Changing a minibinder against a Lachnellula cupin

The target is a cupin type-2 domain-containing protein from Lachnellula, possibly just one domain of it.

Target sequence: MTAKPNTSSAVHHHGEQDTIIFAKSGHGTILSNEGKTRQDLSPGDFALIPAWTEHQEANEGEEEVVWIISRSGGSPVVVNLEGWGGKMK

Starting binder: SSDDSGVSMIIVKRKNGEIDIYLIAESIEDLEVAERRLKRLLKMFLEEAKRHGEDEAIAERQVKKILKAFKEMKKSGPFNIIINIKNQ

All structures and binding effects here are predicted by computer, not measured.

1. Is the predicted effect of the binder changes Ile11Tyr, Ile24His and Glu48Leu on affinity positive, negative or null? Negative. In the first strand, Ile11 makes a backbone hydrogen bond with target Leu48, whereas Tyr11 lies against target Gln39 and Ala47. The binder slides, with positions 10 and 12 taking over the strand pairing. In the helix, leucine cannot keep Glu48's hydrogen bond to target Ser70, and in the second strand His24 leaves target Asn33. The starting design remains the running best.

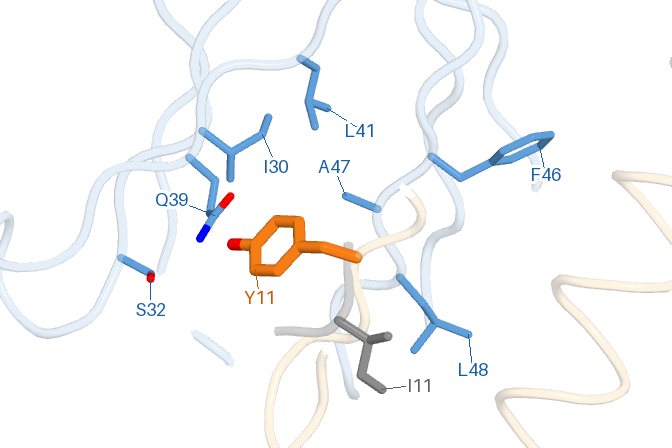
Ile11Tyr near target Gln39, Ala47 and Leu48, with the old side chain gray, the new one orange and target residues blue. Here and below, any dashes link polar atoms that lie close in one sampled model; some don't hold up in repeat predictions, and the text doesn't count them.

2. Do Ser8Gly, Arg14Asp, Ile24Val and Glu54Asp reduce the binder's predicted hold on the target? Yes, greatly. Arg14, in the first strand, forms a salt bridge with target Asp45 and a hydrogen bond to the backbone of target Asp40. Aspartate loses both and brings negative charge to an acidic patch, a plausible cost. The shorter Val24 and Asp54 lose target Asn33 and Phe46 respectively, and the binder moves.

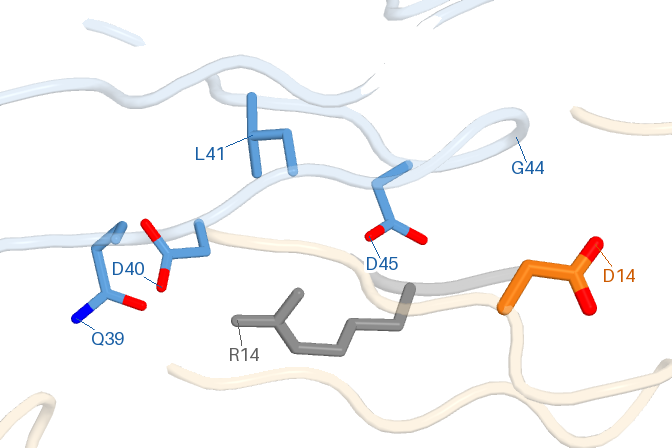
Arg14Asp beside target Asp40, Gly44 and Asp45.

3. Are Ser8Tyr, Val12Ile and Glu54Leu expected to hurt or help binding? They hurt. Yet the first strand gains contacts: Tyr8 hydrogen-bonds to target Ser32, and Ile12 reaches target Ala47. Leu54, in a loop, stays against target Phe46. The cost may lie in the helix, where binder Arg37 loses target Trp52 and its hydrogen bond to the backbone of target Ala51.

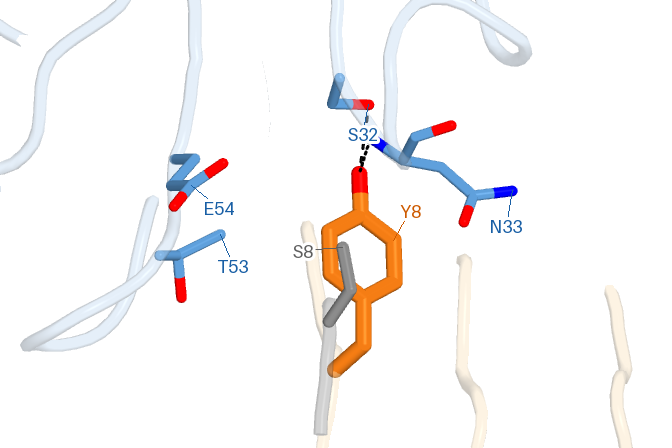
Ser8Tyr beside target Ser32, Asn33 and Thr53.

4. What is the predicted binding consequence of Asp3Asn, Arg14Lys and Leu41Ile? A large decline. Lysine keeps the positive charge, but not arginine's links to target Asp45 and Asp40; only a backbone bond to Asp45 holds it. The binder is displaced, and Ile41 in the helix retains only target Leu48 from leucine's broad footprint. Position 3 has no lasting contact either way.

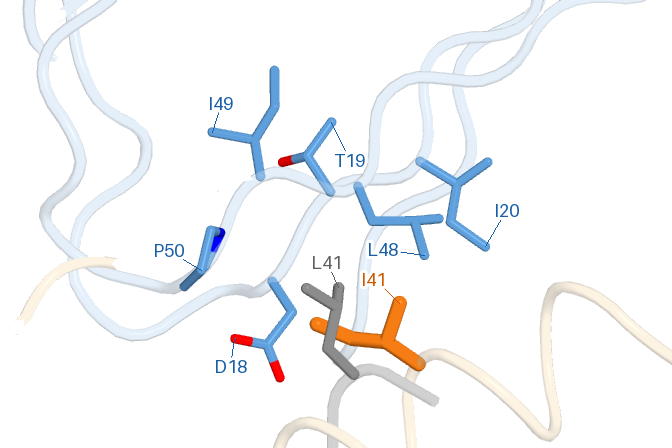
Leu41Ile among target Asp18, Leu48, Ile49 and Pro50.

5. Is the modelled effect of Asp4Glu, Lys13Phe, Leu41Ile and Phe45Tyr on affinity positive, negative or null? Positive. Phe13 keeps the strand's backbone bond with target Phe46 and sets its ring against target Leu48, a good hydrophobic match. Tyr45, in the helix, covers both of these residues as phenylalanine did, while Glu4 stays clear of the target. Ile41 now keeps leucine's partners and adds target Ile20, so it is unlikely to explain mutant 4 alone. Binder Met9 also gains a backbone bond to target Thr53. No single change can be credited, and all four enter the running best.

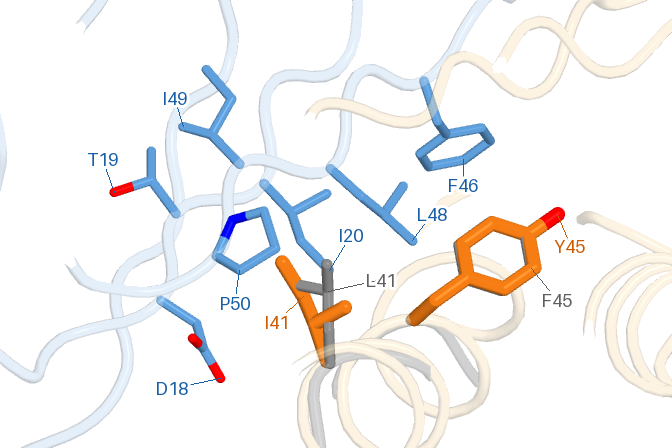
Leu41Ile and Phe45Tyr near target Ile20, Phe46, Leu48 and Pro50.

6. Do Met9Tyr, Phe13Ala, Arg14Ala and Tyr22Glu loosen the predicted hold? Yes, by a wide margin. The alanines strip the first strand of its ring against target Leu48 and its salt bridge to target Asp45. The strand slips out of register, with Ala14 pairing with target Phe46 in place of residue 13. Tyr9 leaves target Pro50, and Glu22, in the second strand, gives up target Ser32 and Asn33 while bonding to target Gln39. The side chains probably help set the strand's register.

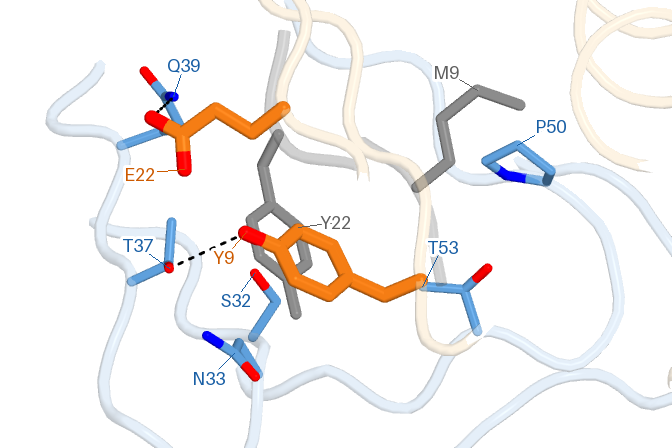
Met9Tyr and Tyr22Glu near target Asn33, Thr37, Gln39 and Pro50.

7. Do Ser2Leu, Met9Phe, Val12Leu and Arg37Val hurt or help predicted binding? They hurt badly. Valine cannot reproduce Arg37's hydrogen bond to target Ala51, and it loses target Trp52. It touches target Pro50 instead, as do Leu2 and Phe9. Position 9 loses its bond to target Thr53, and Leu12 loses target Gln39. Greasy contact around the proline seems a poor substitute for these interactions.

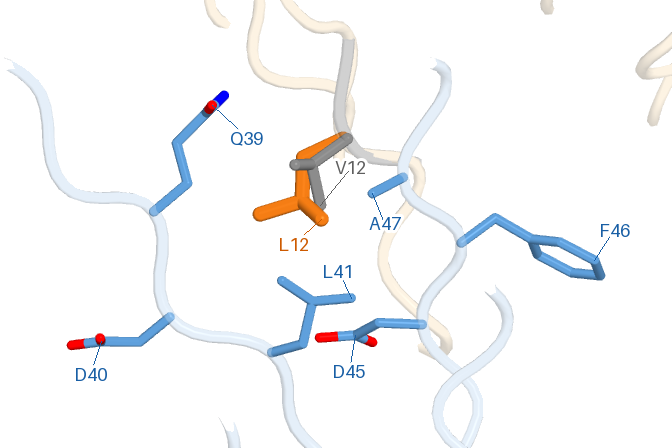
Val12Leu near target Gln39, Leu41 and Ala47.

8. How does computed binding respond to Ile11Val, Arg14Tyr, Tyr45Glu and His52Val? With a steep decline. Val11 preserves the strand pairing, but Tyr14 cannot form a salt bridge with target Asp45. In the helix, Glu45 puts a charge against the hydrophobic target residues Phe46 and Leu48. Val52 appears too short to replace His52, whose ring rests against target Phe22, Phe46 and Ile68. Several of these changes could contribute.

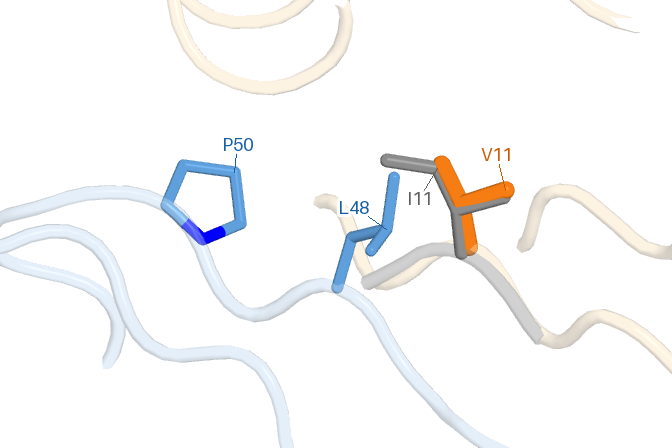
Ile11Val beside target Leu48 and Pro50.

9. Is the predicted effect of Ser2Asp, Phe13Met and Tyr22Val on affinity positive, negative or null? Essentially null. Met13 keeps the backbone bond and touches target Phe46 and Leu48, suggesting that a flexible hydrophobic side chain can replace the ring. Val22 trades target Ser32 and Asn33 for target Gln39, and residue 2 only grazes the target either way. Binder Met9 loses target Pro50 and Thr53 with no evident net cost. The running best is still mutant 5.

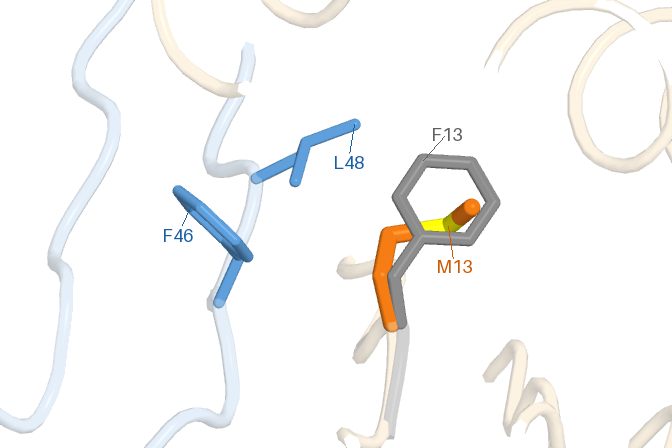
Phe13Met beside target Phe46 and Leu48.

10. Do Ser1Gln, Asp3Tyr, Ser8Phe and Ile11Met reduce the expected hold? Yes, sharply. Contacts at the changed positions hardly explain it: Tyr3 still meets target Trp52, Phe8 gains target Ser32 and Asn33, and Met11 still pairs with target Leu48. As in mutant 3, however, a ring at position 8 coincides with binder Arg37 losing its bond to target Ala51. Methionine also favors a strand less than the β-branched isoleucine does, which may matter.

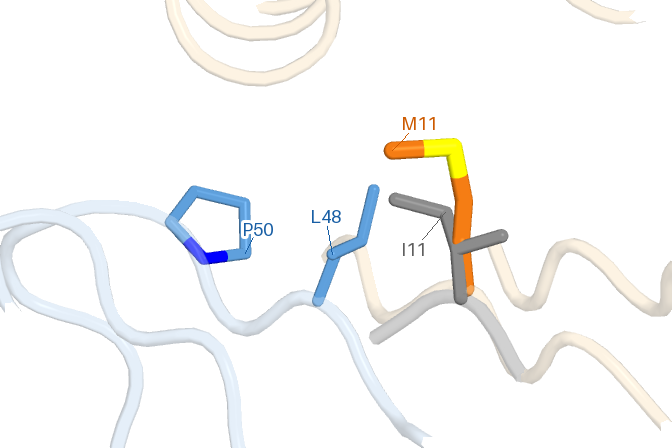
Ile11Met beside target Leu48 and Pro50.

11. Are Ile10Val, Tyr22Trp and Ile24Lys predicted to hurt or help binding? They help. Val10 keeps its backbone bond to target Gln39 and its contact with target Ile49. In the second strand, Trp22 lays a larger ring over target Ser32, Asn33 and Thr37, while Lys24 brings positive charge to the fringe of target Glu34. New hydrogen bonds join binder Asp20 to target Gln39 and binder Asn80 to target Asn33. This side of the interface may be better seated, and the three changes join the running best together.

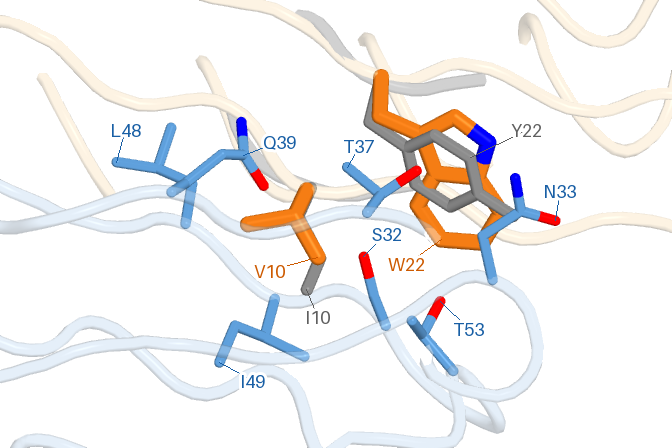
Ile10Val and Tyr22Trp near target Ser32, Asn33, Thr37, Gln39 and Ile49.

12. What is the modelled binding consequence of Lys24Glu, Arg40Lys, Leu42Ala and Asn80Ile? A decline. In the helix, Lys40 keeps the salt bridge to target Asp18 but lacks arginine's hydrogen bond to the backbone of target Glu16, and Ala42 loses a faint contact with target Leu48. Ile80, in the third strand, cannot offer a side-chain hydrogen bond to target Asn33. Glu24 makes no lasting contact, and may be repelled by target Glu34.

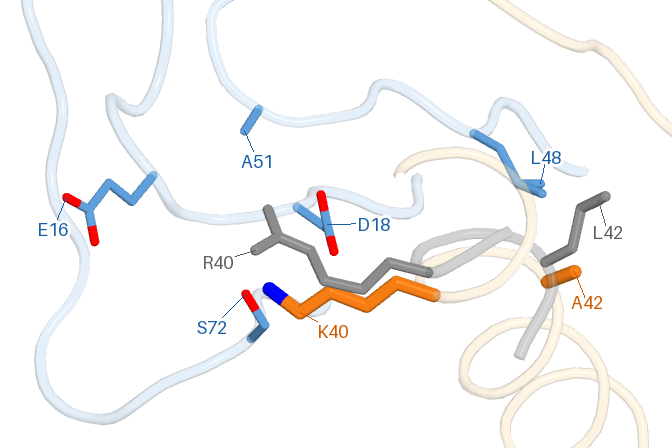
Arg40Lys and Leu42Ala near target Glu16, Asp18 and Leu48.

13. Is the computed effect of Val10Met, Arg14Tyr, Lys15Val and Trp22Val on affinity positive, negative or null? Negative. Met10 reaches target Ile30 and Ala47 but loses the backbone bond to target Gln39. Tyr14 bonds to that glutamine, yet again forfeits the salt bridge to target Asp45, and Val22 leaves target Ser32 and Asn33. Val15, in a loop, keeps lysine's contacts. Since valine at 22 was tolerated in mutant 9, positions 10 and 14 are likelier causes.

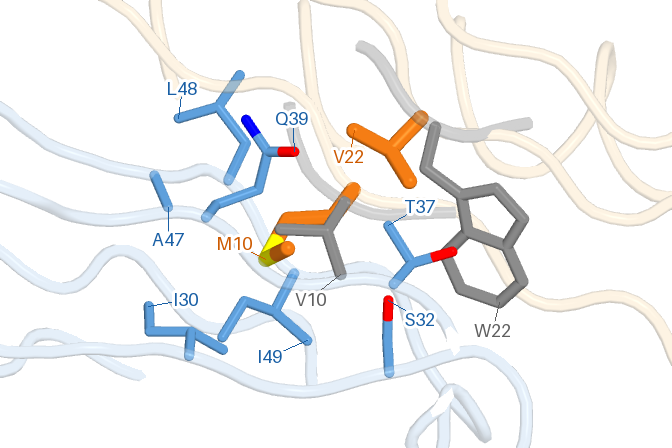
Val10Met and Trp22Val near target Ile30, Thr37, Gln39 and Ile49.

14. Do Asp3Val, Ile21Lys and Glu54Ile weaken the predicted hold? Yes, they do. Val3 has less contact with target Trp52, while Lys21, in the second strand, and Ile54 keep much the same contacts as before. Elsewhere, binder Ile11 loses its side-chain contact with target Leu48, and binder Asn80 its bond to target Asn33. These small differences give no clear cause.

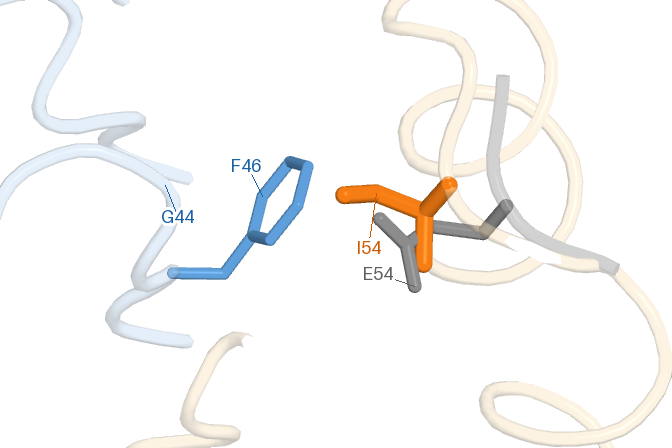
Glu54Ile beside target Gly44 and Phe46.

15. Do Ser1Met, Met9Gln, Ile11Leu and Arg37Gln hurt or help modelled binding? They hurt considerably. Leu11 keeps the pairing with target Leu48, Gln9 loses the bond to target Thr53, and Met1 is free of the target. Gln37, though polar, behaves like the earlier valine, leaving target Ala51 and Trp52 for Pro50. Nearby, binder Arg40 again loses target Glu16. Arginine's reach and hydrogen-bonding tip may be what secures this part of the helix.

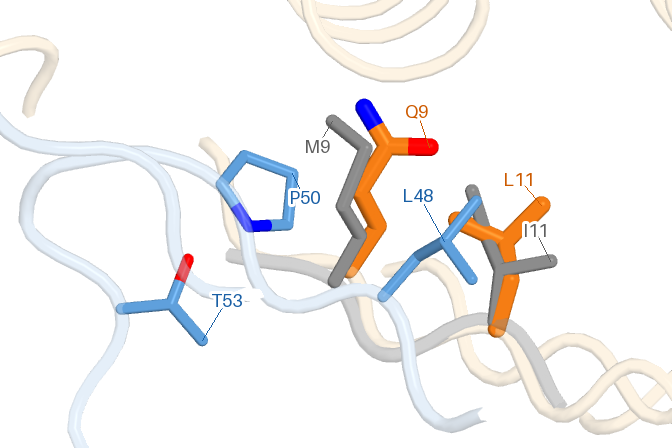
Met9Gln and Ile11Leu near target Leu48, Pro50 and Thr53.

16. What do Val12Ile, Lys15Leu, Ile41Leu and His52Met do to predicted binding? Little or nothing. Ile12 keeps valine's partners, and Leu15 keeps the bond to target Asp45, which uses the binder's backbone. Leu41 gives up only target Ile20. Unlike the earlier valine, Met52 still reaches target Phe22 and Phe46, so length may matter more there than a ring. Mutant 11 remains the running best.

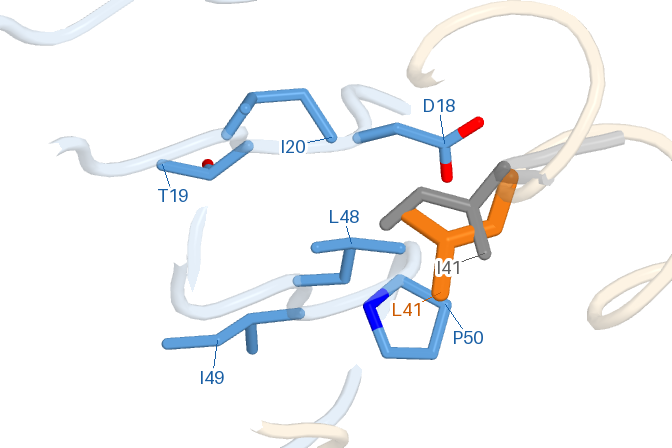
Ile41Leu among target Asp18, Ile20, Leu48 and Pro50.

17. Is the expected effect of Lys24Ser, Arg37Met, Tyr45Trp and His52Asn on affinity positive, negative or null? Strongly negative. Met37 is long but cannot donate a side-chain hydrogen bond, and it too leaves target Ala51 and Trp52. Trp45 loses target Leu48 and only skims Phe46, perhaps because it is too bulky. The short, polar Asn52 loses the hydrophobic patch around target Phe22, and Ser24 is out of reach. The helix thus loses contact at several points together.

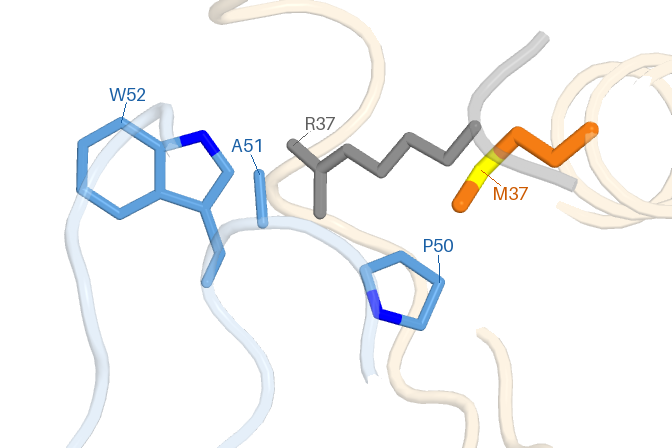
Arg37Met near target Pro50, Ala51 and Trp52.

18. Do Arg14His, Ile41Val and Ile82Ala reduce the predicted hold? No, it is about the same. His14 has no salt bridge but, unlike the other replacements there, offers a side-chain hydrogen bond to target Asp45, which may suffice. The smaller Val41 still meets target Asp18, Leu48 and Pro50. Ala82, in the third strand, sheds only a marginal contact with target Thr37. The running best stands.

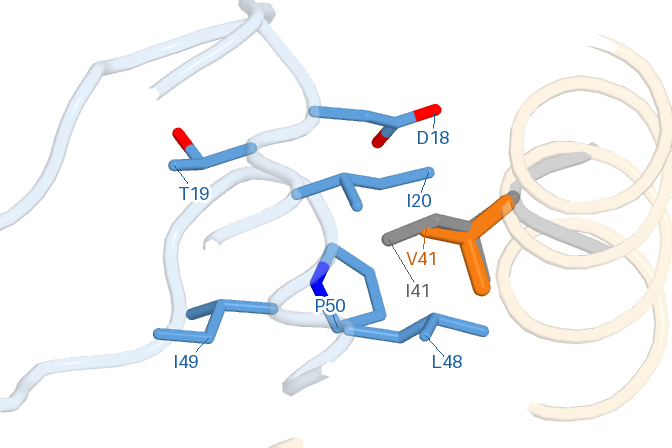
Ile41Val among target Asp18, Leu48 and Pro50.

The overall best is mutant 11, which carries Asp4Glu, Ile10Val, Lys13Phe, Tyr22Trp, Ile24Lys, Leu41Ile and Phe45Tyr. It is predicted to bind far better than the starting design, with a confidently modelled interface.

Final binder: SSDESGVSMVIVFRKNGEIDIWLKAESIEDLEVAERRLKRILKMYLEEAKRHGEDEAIAERQVKKILKAFKEMKKSGPFNIIINIKNQ

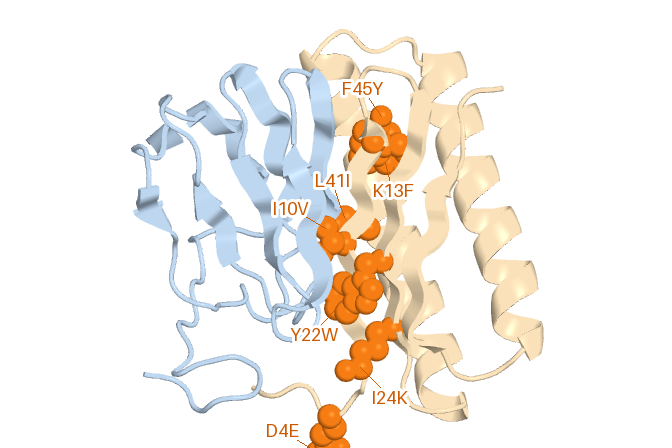
The whole final complex, with the target pale blue, the binder pale orange and side chains that differ from the start as orange spheres.

Although every change was tested in company, the predictions favor a consistent arrangement. The binder's first strand pairs with target Phe46 and Leu48, with Met9, isoleucine at 11, small branched residues at 10 and 12, and phenylalanine or methionine at 13. Position 14 does best with a side chain that bonds to target Asp45, either arginine or histidine. Trp22 and Lys24 suit the surface around target Asn33.

Along the helix, the predictions favor arginines at 37 and 40 for the target's backbone and Asp18, an aliphatic residue at 41, and Glu48 for target Ser70. Binder Met44 covers target Ile20, while tyrosine or phenylalanine at 45 and histidine or methionine at 52 cover the hydrophobic patch around target Phe46. Designs fare worse when they replace Arg37, shorten residue 52, put a ring at 8, place an acid at 14 or 45, or shift the strand's register, even when they gain contacts elsewhere.